Student: The target is a recombinase family protein from Paenibacillaceae, possibly just one domain of it: MENSSPIIGFYIRGETPRTLAHQHYLLRQFSKDYNILIEEIVVIKDVARSNDSRPQLEQIINGQVKVDILAMHSAHILHLYSEESEQLMKLLHQRGVSLLFINLNKGNE

The starting minibinder is: NKKKKRKRKIIKLLIDIAEQNAVQFGKKLSSSGNSPEKKKLYRSYFIYFAKMAQQLKKKLKNL

Co-folded model of the target and the binder:
């Protein structure tokens, strides 16, 4: 149990196949930009049937799917109000899951 | 040892992303036009990512 690498999850969420395919493209760019083997990344996908539906993310929150890092494009894909976003951060922290957003260029608008 | 070097590389990249996330939300916090609720959220994200970067740096030193 020594020196294991962190388990990296990449979360995608969308209403349509096109939106999901776009996030798969961003996953591949993330893998390339940071030289992380794509097969080492756990892909977690939610089909957003409603703004409140995130069943695969819930499996991470309740510990059924274990990752150490949960990367995603941006907070926008979650469709959360501010209070819900703060609660999510707390729940992920309690699970030992570190949240990261990889859309680093959007700050330029 | 090769495995350990790769782990160090991954952790360093995660530190970089976390620090950039902190900067991003710090800039949002400083922007005008934010409601009090948005300011609170952006501050929460800023603190979260700054603390994460610190924790990852500590983990890196222990490798």
């Amino acid at each position: 149990m020594e020196n294991s690498s962190p388990i990296i999850g990449f979360y995608i969420r969308g209403e349509t196949p096109r939106t999901l395919a776009h996030q798969h493209y961003l996953l591949r760019q993330f893998s390339k930009d940071y030289n992380i083997l794509i097969e080492e990344i756990v892909v977690i996908k939610d089909v957003a049937r409603s703004n409140d539906s995130r069943p695969q993310l819930e499996q991470i929150i309740n510990g059924q799917v274990k990752v150490d890092i949960l990367a995603m494009h941006s907070a926008h894909i979650l469709h959360l109000y501010s209070e819900e976003s703060e609660q999510l951060m707390k729940l992920l922290h309690q699970r030992g899951v570190s949240l990261l957003f990889i859309n680093l260029n959007k700050g330029n608008e | 040892n090769k495995k350990k070097k790769r782990k160090r590389k991954i952790i360093k990249l995660l530190i970089d992303i976390a620090e950039q996330n902190a900067v991003q939300f710090g800039k949002k916090l400083s922007s005008s036009g934010n409601s009090p609720e948005k300011k609170k959220l952006y501050r929460s994200y800023f603190i979260y990512f700054a603390k994460m970067a610190q924790q990852l740096k500590k983990k890196l030193k222990n490798l």

Tutor: Every structure and binding effect discussed here is computed, and none is measured.

Student: What does A18E in the binder's first helix do?

Tutor: Predicted affinity falls sharply, and the binder no longer settles into a reliable pose. A18 only grazes the target's L100. Glutamate probably brings too much bulk and charge next to that hydrophobic strand residue. The starting sequence remains the working design.

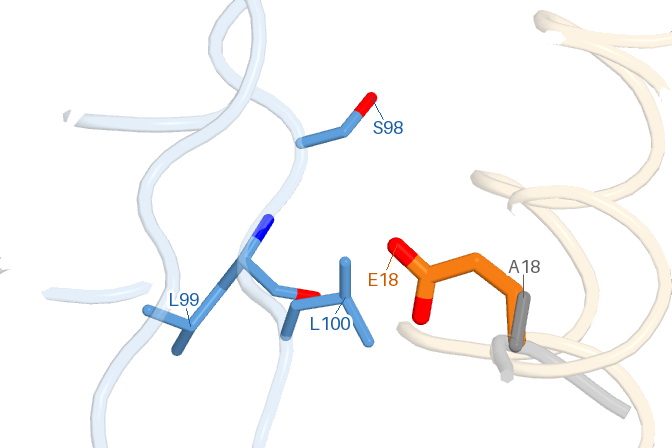
A18E near target S98, L99 and L100, with the old side chain gray, the new one orange and the target's residues blue. These views use one predicted model apiece and draw its polar contacts as dashes; only those that persist from model to model count as bonds in the text.

Student: How about L56W, in the second helix?

Tutor: This candidate outperforms the start in silico and becomes the working design. L56 has no lasting contact, whereas tryptophan reaches the target's S98 and hydrogen-bonds to it. That added reach may explain the gain, even though binder F49 and M52 lose contact with target L100.

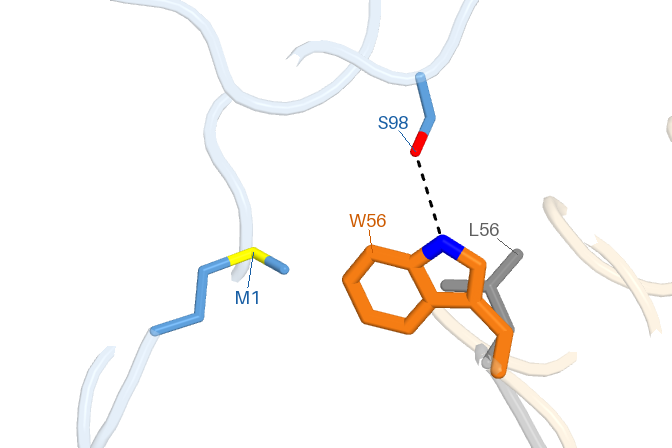
L56W with target M1 and S98.

Student: And N21V?

Tutor: Computed binding goes down steeply, with no dependable pose, so the swap is dropped. Binder N21 rests against target F101 and hydrogen-bonds to its backbone. Valine's side chain cannot make that bond, which suggests the polar link helps position the helix.

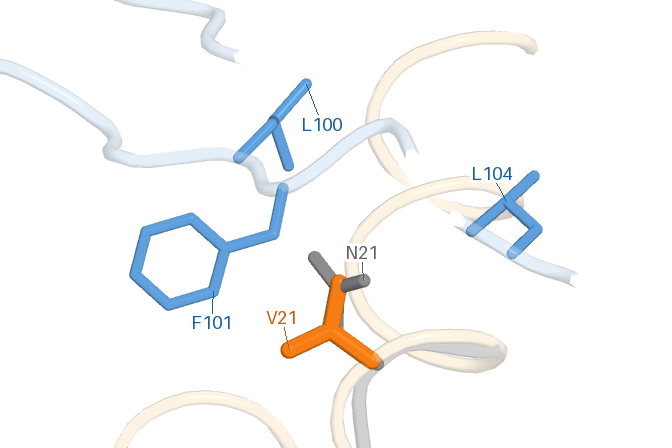
N21V laid onto the earlier design's pose, near target L100, F101 and L104.

Student: What happens with L13D?

Tutor: Predicted affinity is about the same, and we keep leucine. L13 nestles among the target's F30, Y34 and I36, while aspartate touches only Y34. Binder F49 and W56 pick up contact with target L100, which may compensate, although W56 loses its bond to S98.

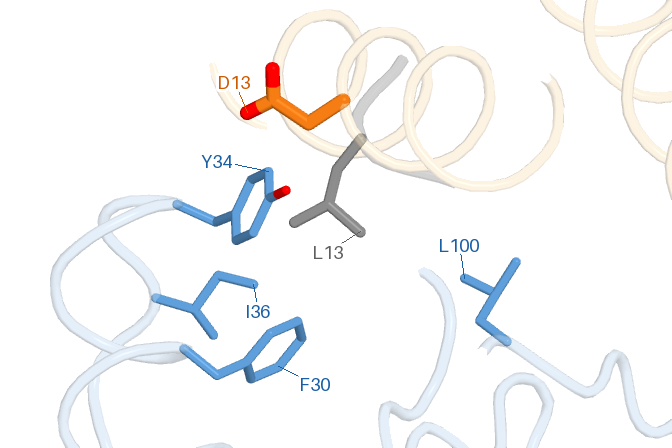
L13D with target F30, Y34, I36 and L100.

Student: What about N1S/L13M?

Tutor: Computed binding goes up, and both swaps join L56W in the working design. Binder position 1 has no stable contact either way. M13 keeps target F30 and Y34 but gives up I36, while binder D16 now leans on Y34. Flexible methionine may fit this aromatic patch better, but neither swap is tested alone.

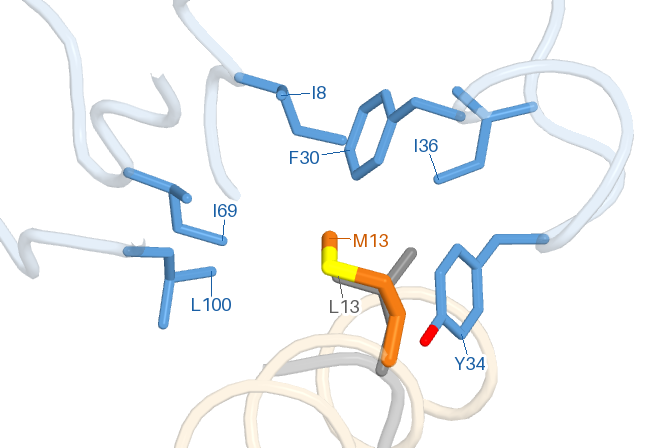
L13M with target F30, Y34, I36 and their neighbours.

Student: Does R6K make a difference?

Tutor: It performs about equally in silico, so arginine stays. Binder R6 hydrogen-bonds to target S5 and forms a salt bridge with E40. Lysine loses the hydrogen bond but keeps the bridge, so either positive side chain seems to serve.

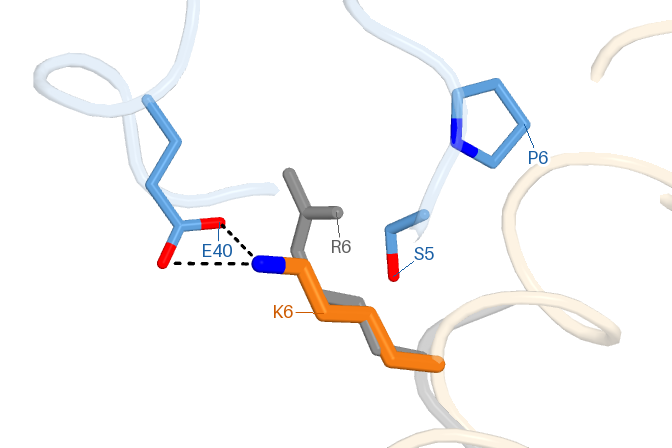
R6K with target S5, P6 and E40.

Student: How does I17V/N21W fare?

Tutor: It underperforms badly in silico and is set aside. At binder position 17, valine loses target F30, keeps Y34 and L100, and adds L104. W21 retains the F101 backbone bond and also reaches N103 and L104, but binder F25 and Y45 lose F101. The large ring may displace them, though the smaller valine could also be responsible.

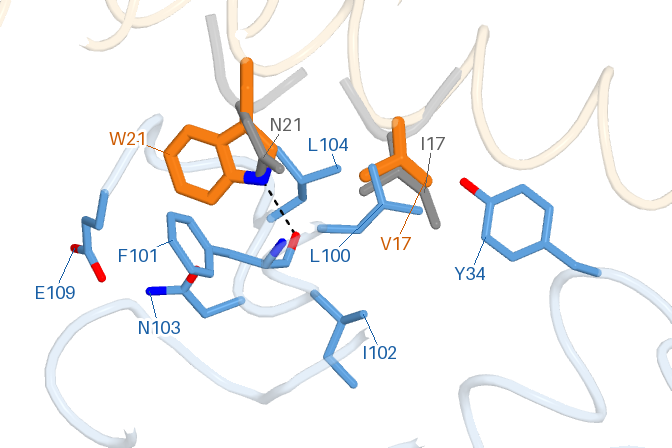
I17V/N21W with target Y34, L100, F101, N103 and L104.

Student: And Y48F/M52F, in the second helix?

Tutor: Predicted affinity drops a long way, so neither is kept. Binder F48 still touches target M89 and L99, but lacks tyrosine's hydroxyl and loses the hydrogen bond to L99's backbone. F52 keeps S98 and adds V97. The missing bond is a plausible cause, but so is the stiffer, bulkier residue at 52.

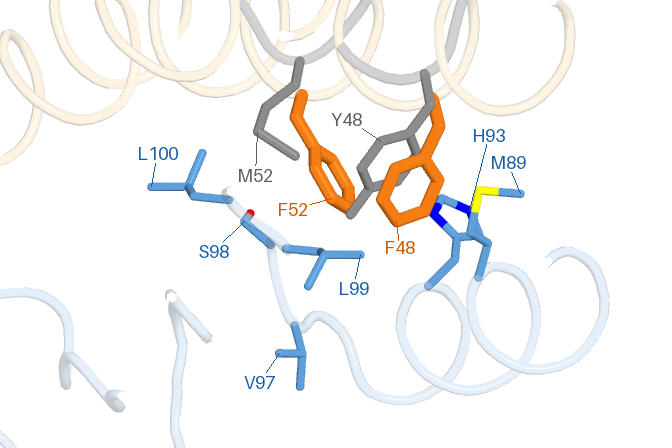
Y48F/M52F with target M89, V97, S98 and L99.

Student: What does Q24F/E37D do?

Tutor: Computed binding holds level, and the working design stands. Binder F24 still lies against target L104 but loses glutamine's bond to its backbone, and the shorter D37 hardly reaches target S82. A new salt bridge between binder K40 and target E86 may offset those losses.

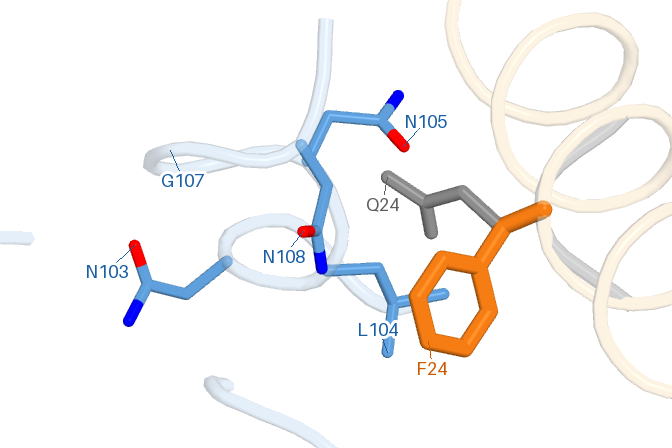
Q24F with target N103, L104 and N105.

Student: How about K9M/Q20L?

Tutor: Predicted affinity hardly moves, and neither is adopted. Binder K9 hydrogen-bonds to the backbone of target N35, while methionine only brushes that region. Binder L20 meets target L104 as glutamine does, so the extra hydrophobicity brings no evident benefit.

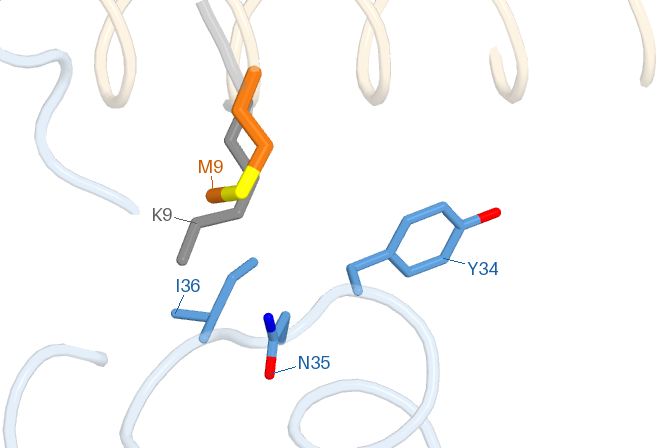
K9M with target Y34, N35 and I36.

Student: And K9T alone?

Tutor: It ties with the working design in silico, so lysine stays. Threonine also gives up the bond to target N35. That link looks dispensable, although binder K7 gains a bond to target E2's backbone and binder K40 a salt bridge to E86.

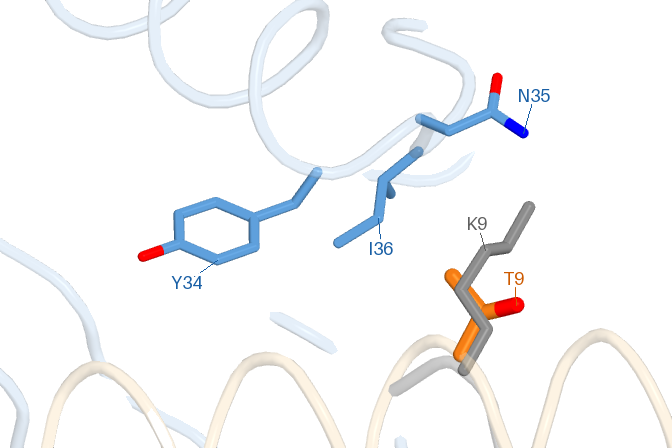
K9T with target Y34, N35 and I36.

Student: What comes of K7Y/L41M?

Tutor: Computed binding is essentially unchanged, and we keep neither. Binder K7 skims the target's N-terminal loop, whereas tyrosine settles against M1 and P6. Binder M41 keeps target S82 but loses leucine's contacts with S85 and E86, and binder Y45 takes up S85. The gains and losses may cancel.

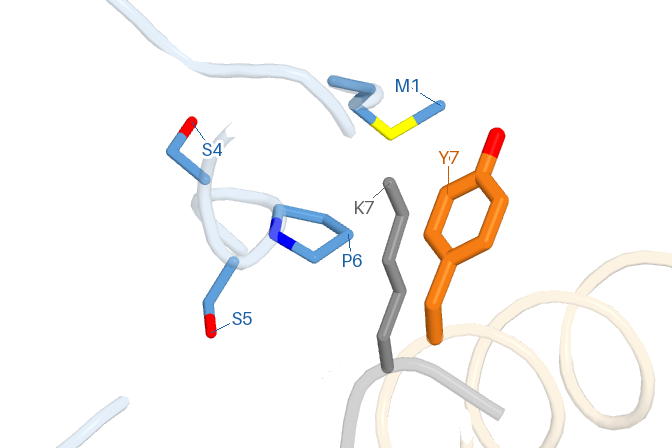
K7Y with target M1, S4, S5 and P6.

Student: Does K40R change anything?

Tutor: Predicted affinity stays about where it is, so K40 remains. Both side chains only just reach target E86. Having an opposite charge nearby does not guarantee a steady salt bridge.

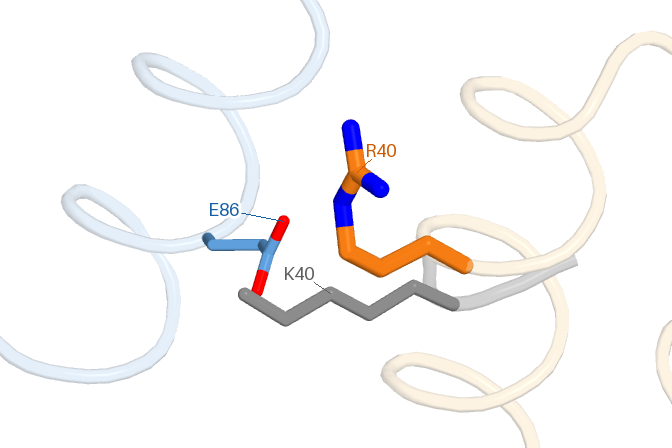
K40R with target E86.

Student: What about K4G?

Tutor: The result in silico is much the same, and the swap is not taken. Binder K4 only grazes target M1, and glycine makes no lasting contact, so there seems little to lose.

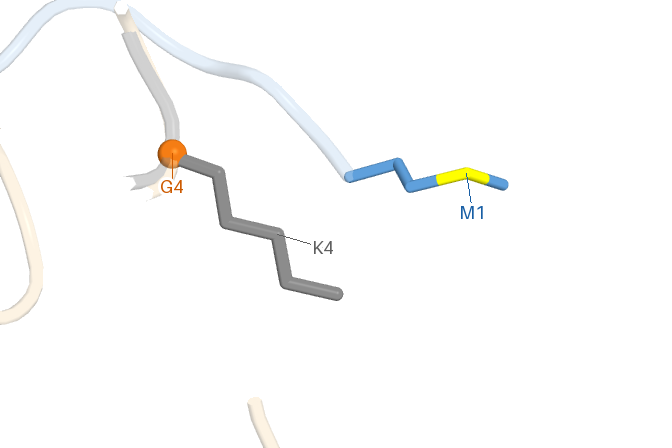
K4G with target M1.

Student: How does K9E/A18L do?

Tutor: Computed binding goes down, and the pair is dropped. Binder E9 loses the bond to target N35. L18 makes fuller contact with target L100, yet binder D16 loses Y34 and binder I10 loses I8. Since other swaps at 9 are tolerated and A18E is not, crowding at 18 is a reasonable guess, though the charge reversal could contribute.

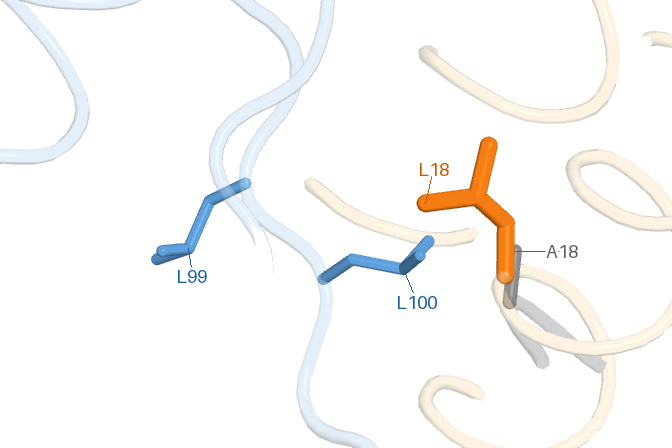
A18L with target L99 and L100.

Student: And Q24I/K28R?

Tutor: Predicted affinity is comparable, and the working design stays. Binder I24 keeps contact with target L104 without the backbone bond, which again appears optional. Neither lysine nor arginine at binder position 28 engages the target steadily.

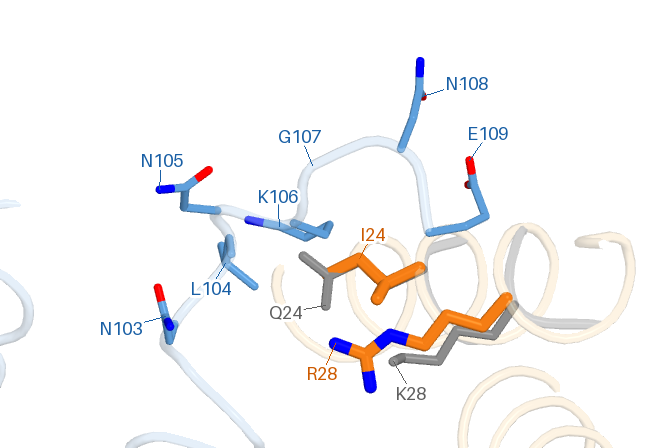
Q24I/K28R with the target stretch from N103 to E109.

Student: What happens with M13E/F25A?

Tutor: This candidate underperforms by a wide margin in silico and is discarded. Binder E13 keeps target Y34 but loses F30, A25 loses the ring contact with target F101, and binder L14 comes off L100. Aspartate is tolerated at 13 in an earlier design, so I suspect the loss of F25, but the pair cannot establish that.

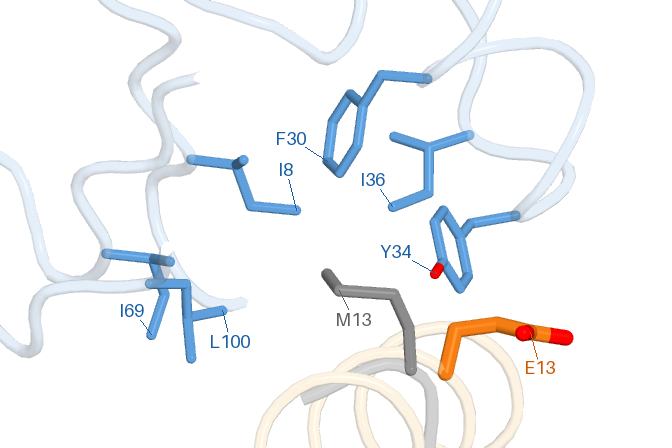
M13E with target F30, Y34 and their neighbours.

Student: How about I10V/E37K?

Tutor: Computed binding shows no real change, so neither is carried forward. Binder V10 touches target P6 and I8 just as isoleucine does, so a slightly smaller hydrophobic residue seems enough. Binder K37 loses target S82, apparently a minor contact.

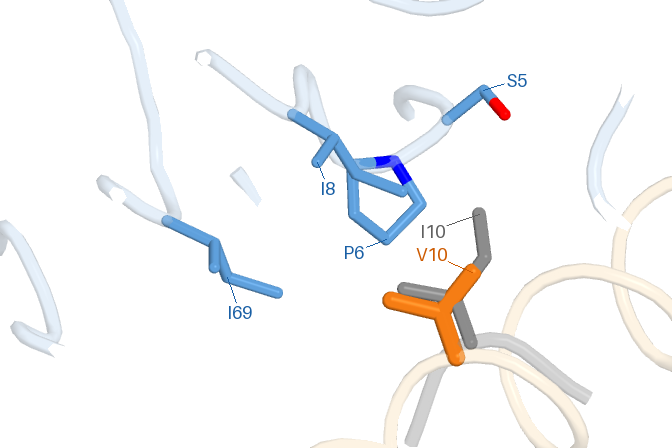
I10V with target S5, P6, I8 and I69.

Student: And M13F/E37S?

Tutor: Predicted affinity falls, and both are left out. Binder F13 adds target I8 and I36 to F30 and Y34, but binder D16 stops leaning on Y34, and S37 loses target S82. Other swaps at 37 appear harmless, so the rigid ring may fit poorly despite touching more of the target.

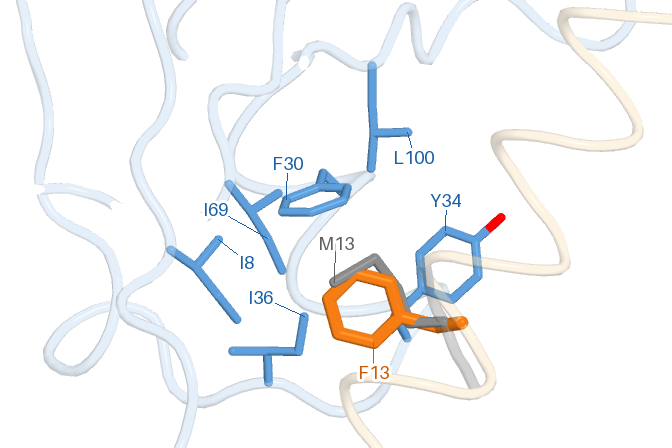
M13F with target I8, F30, Y34 and I36.

Student: Which design comes out best overall?

Tutor: The one carrying N1S/L13M/L56W. It far outperforms the start in silico, and its interface is predicted with confidence. The bond from binder W56 to target S98 comes and goes between candidates and is absent from the final model, so it may not be the whole reason tryptophan helps.

Its sequence is: SKKKKRKRKIIKMLIDIAEQNAVQFGKKLSSSGNSPEKKKLYRSYFIYFAKMAQQWKKKLKNL

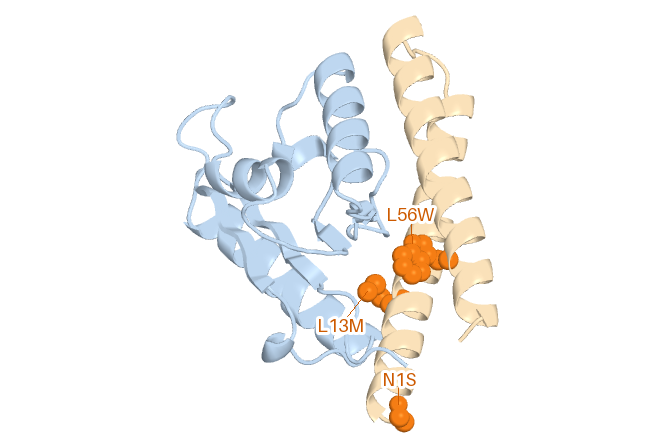
The final complex, with the target pale blue, the binder pale orange and side chains that differ from the start as orange spheres.

Student: So what does this target want from a binder?

Tutor: The predictions favor a hydrophobic face over the target's S98 to F101 strand, with polar groups meeting its backbone. On the binder, that means asparagine at 21 bonding to F101, tyrosine at 48 bonding to L99, and aromatic F25, Y45 and F49 around F101. They also favor L14 and I17 against target L100, methionine at 13 against F30 and Y34, methionine at 52 beside S98, and tryptophan at 56. The case for binder positions 13, 17, 25, 48 and 52 rests on paired swaps, while 14, 45 and 49 are supported only by their contacts.

At the edges, arginine or lysine at binder position 6 suits target E40, and positions 4, 7, 9, 10, 20, 24, 28, 37, 40 and 41 accept some change without a predicted gain. The predictions argue against glutamate at 18 and valine at 21 and, less certainly, against bulk at 18 or 21, phenylalanine at 13, and removing the F25 ring or the Y48 hydroxyl.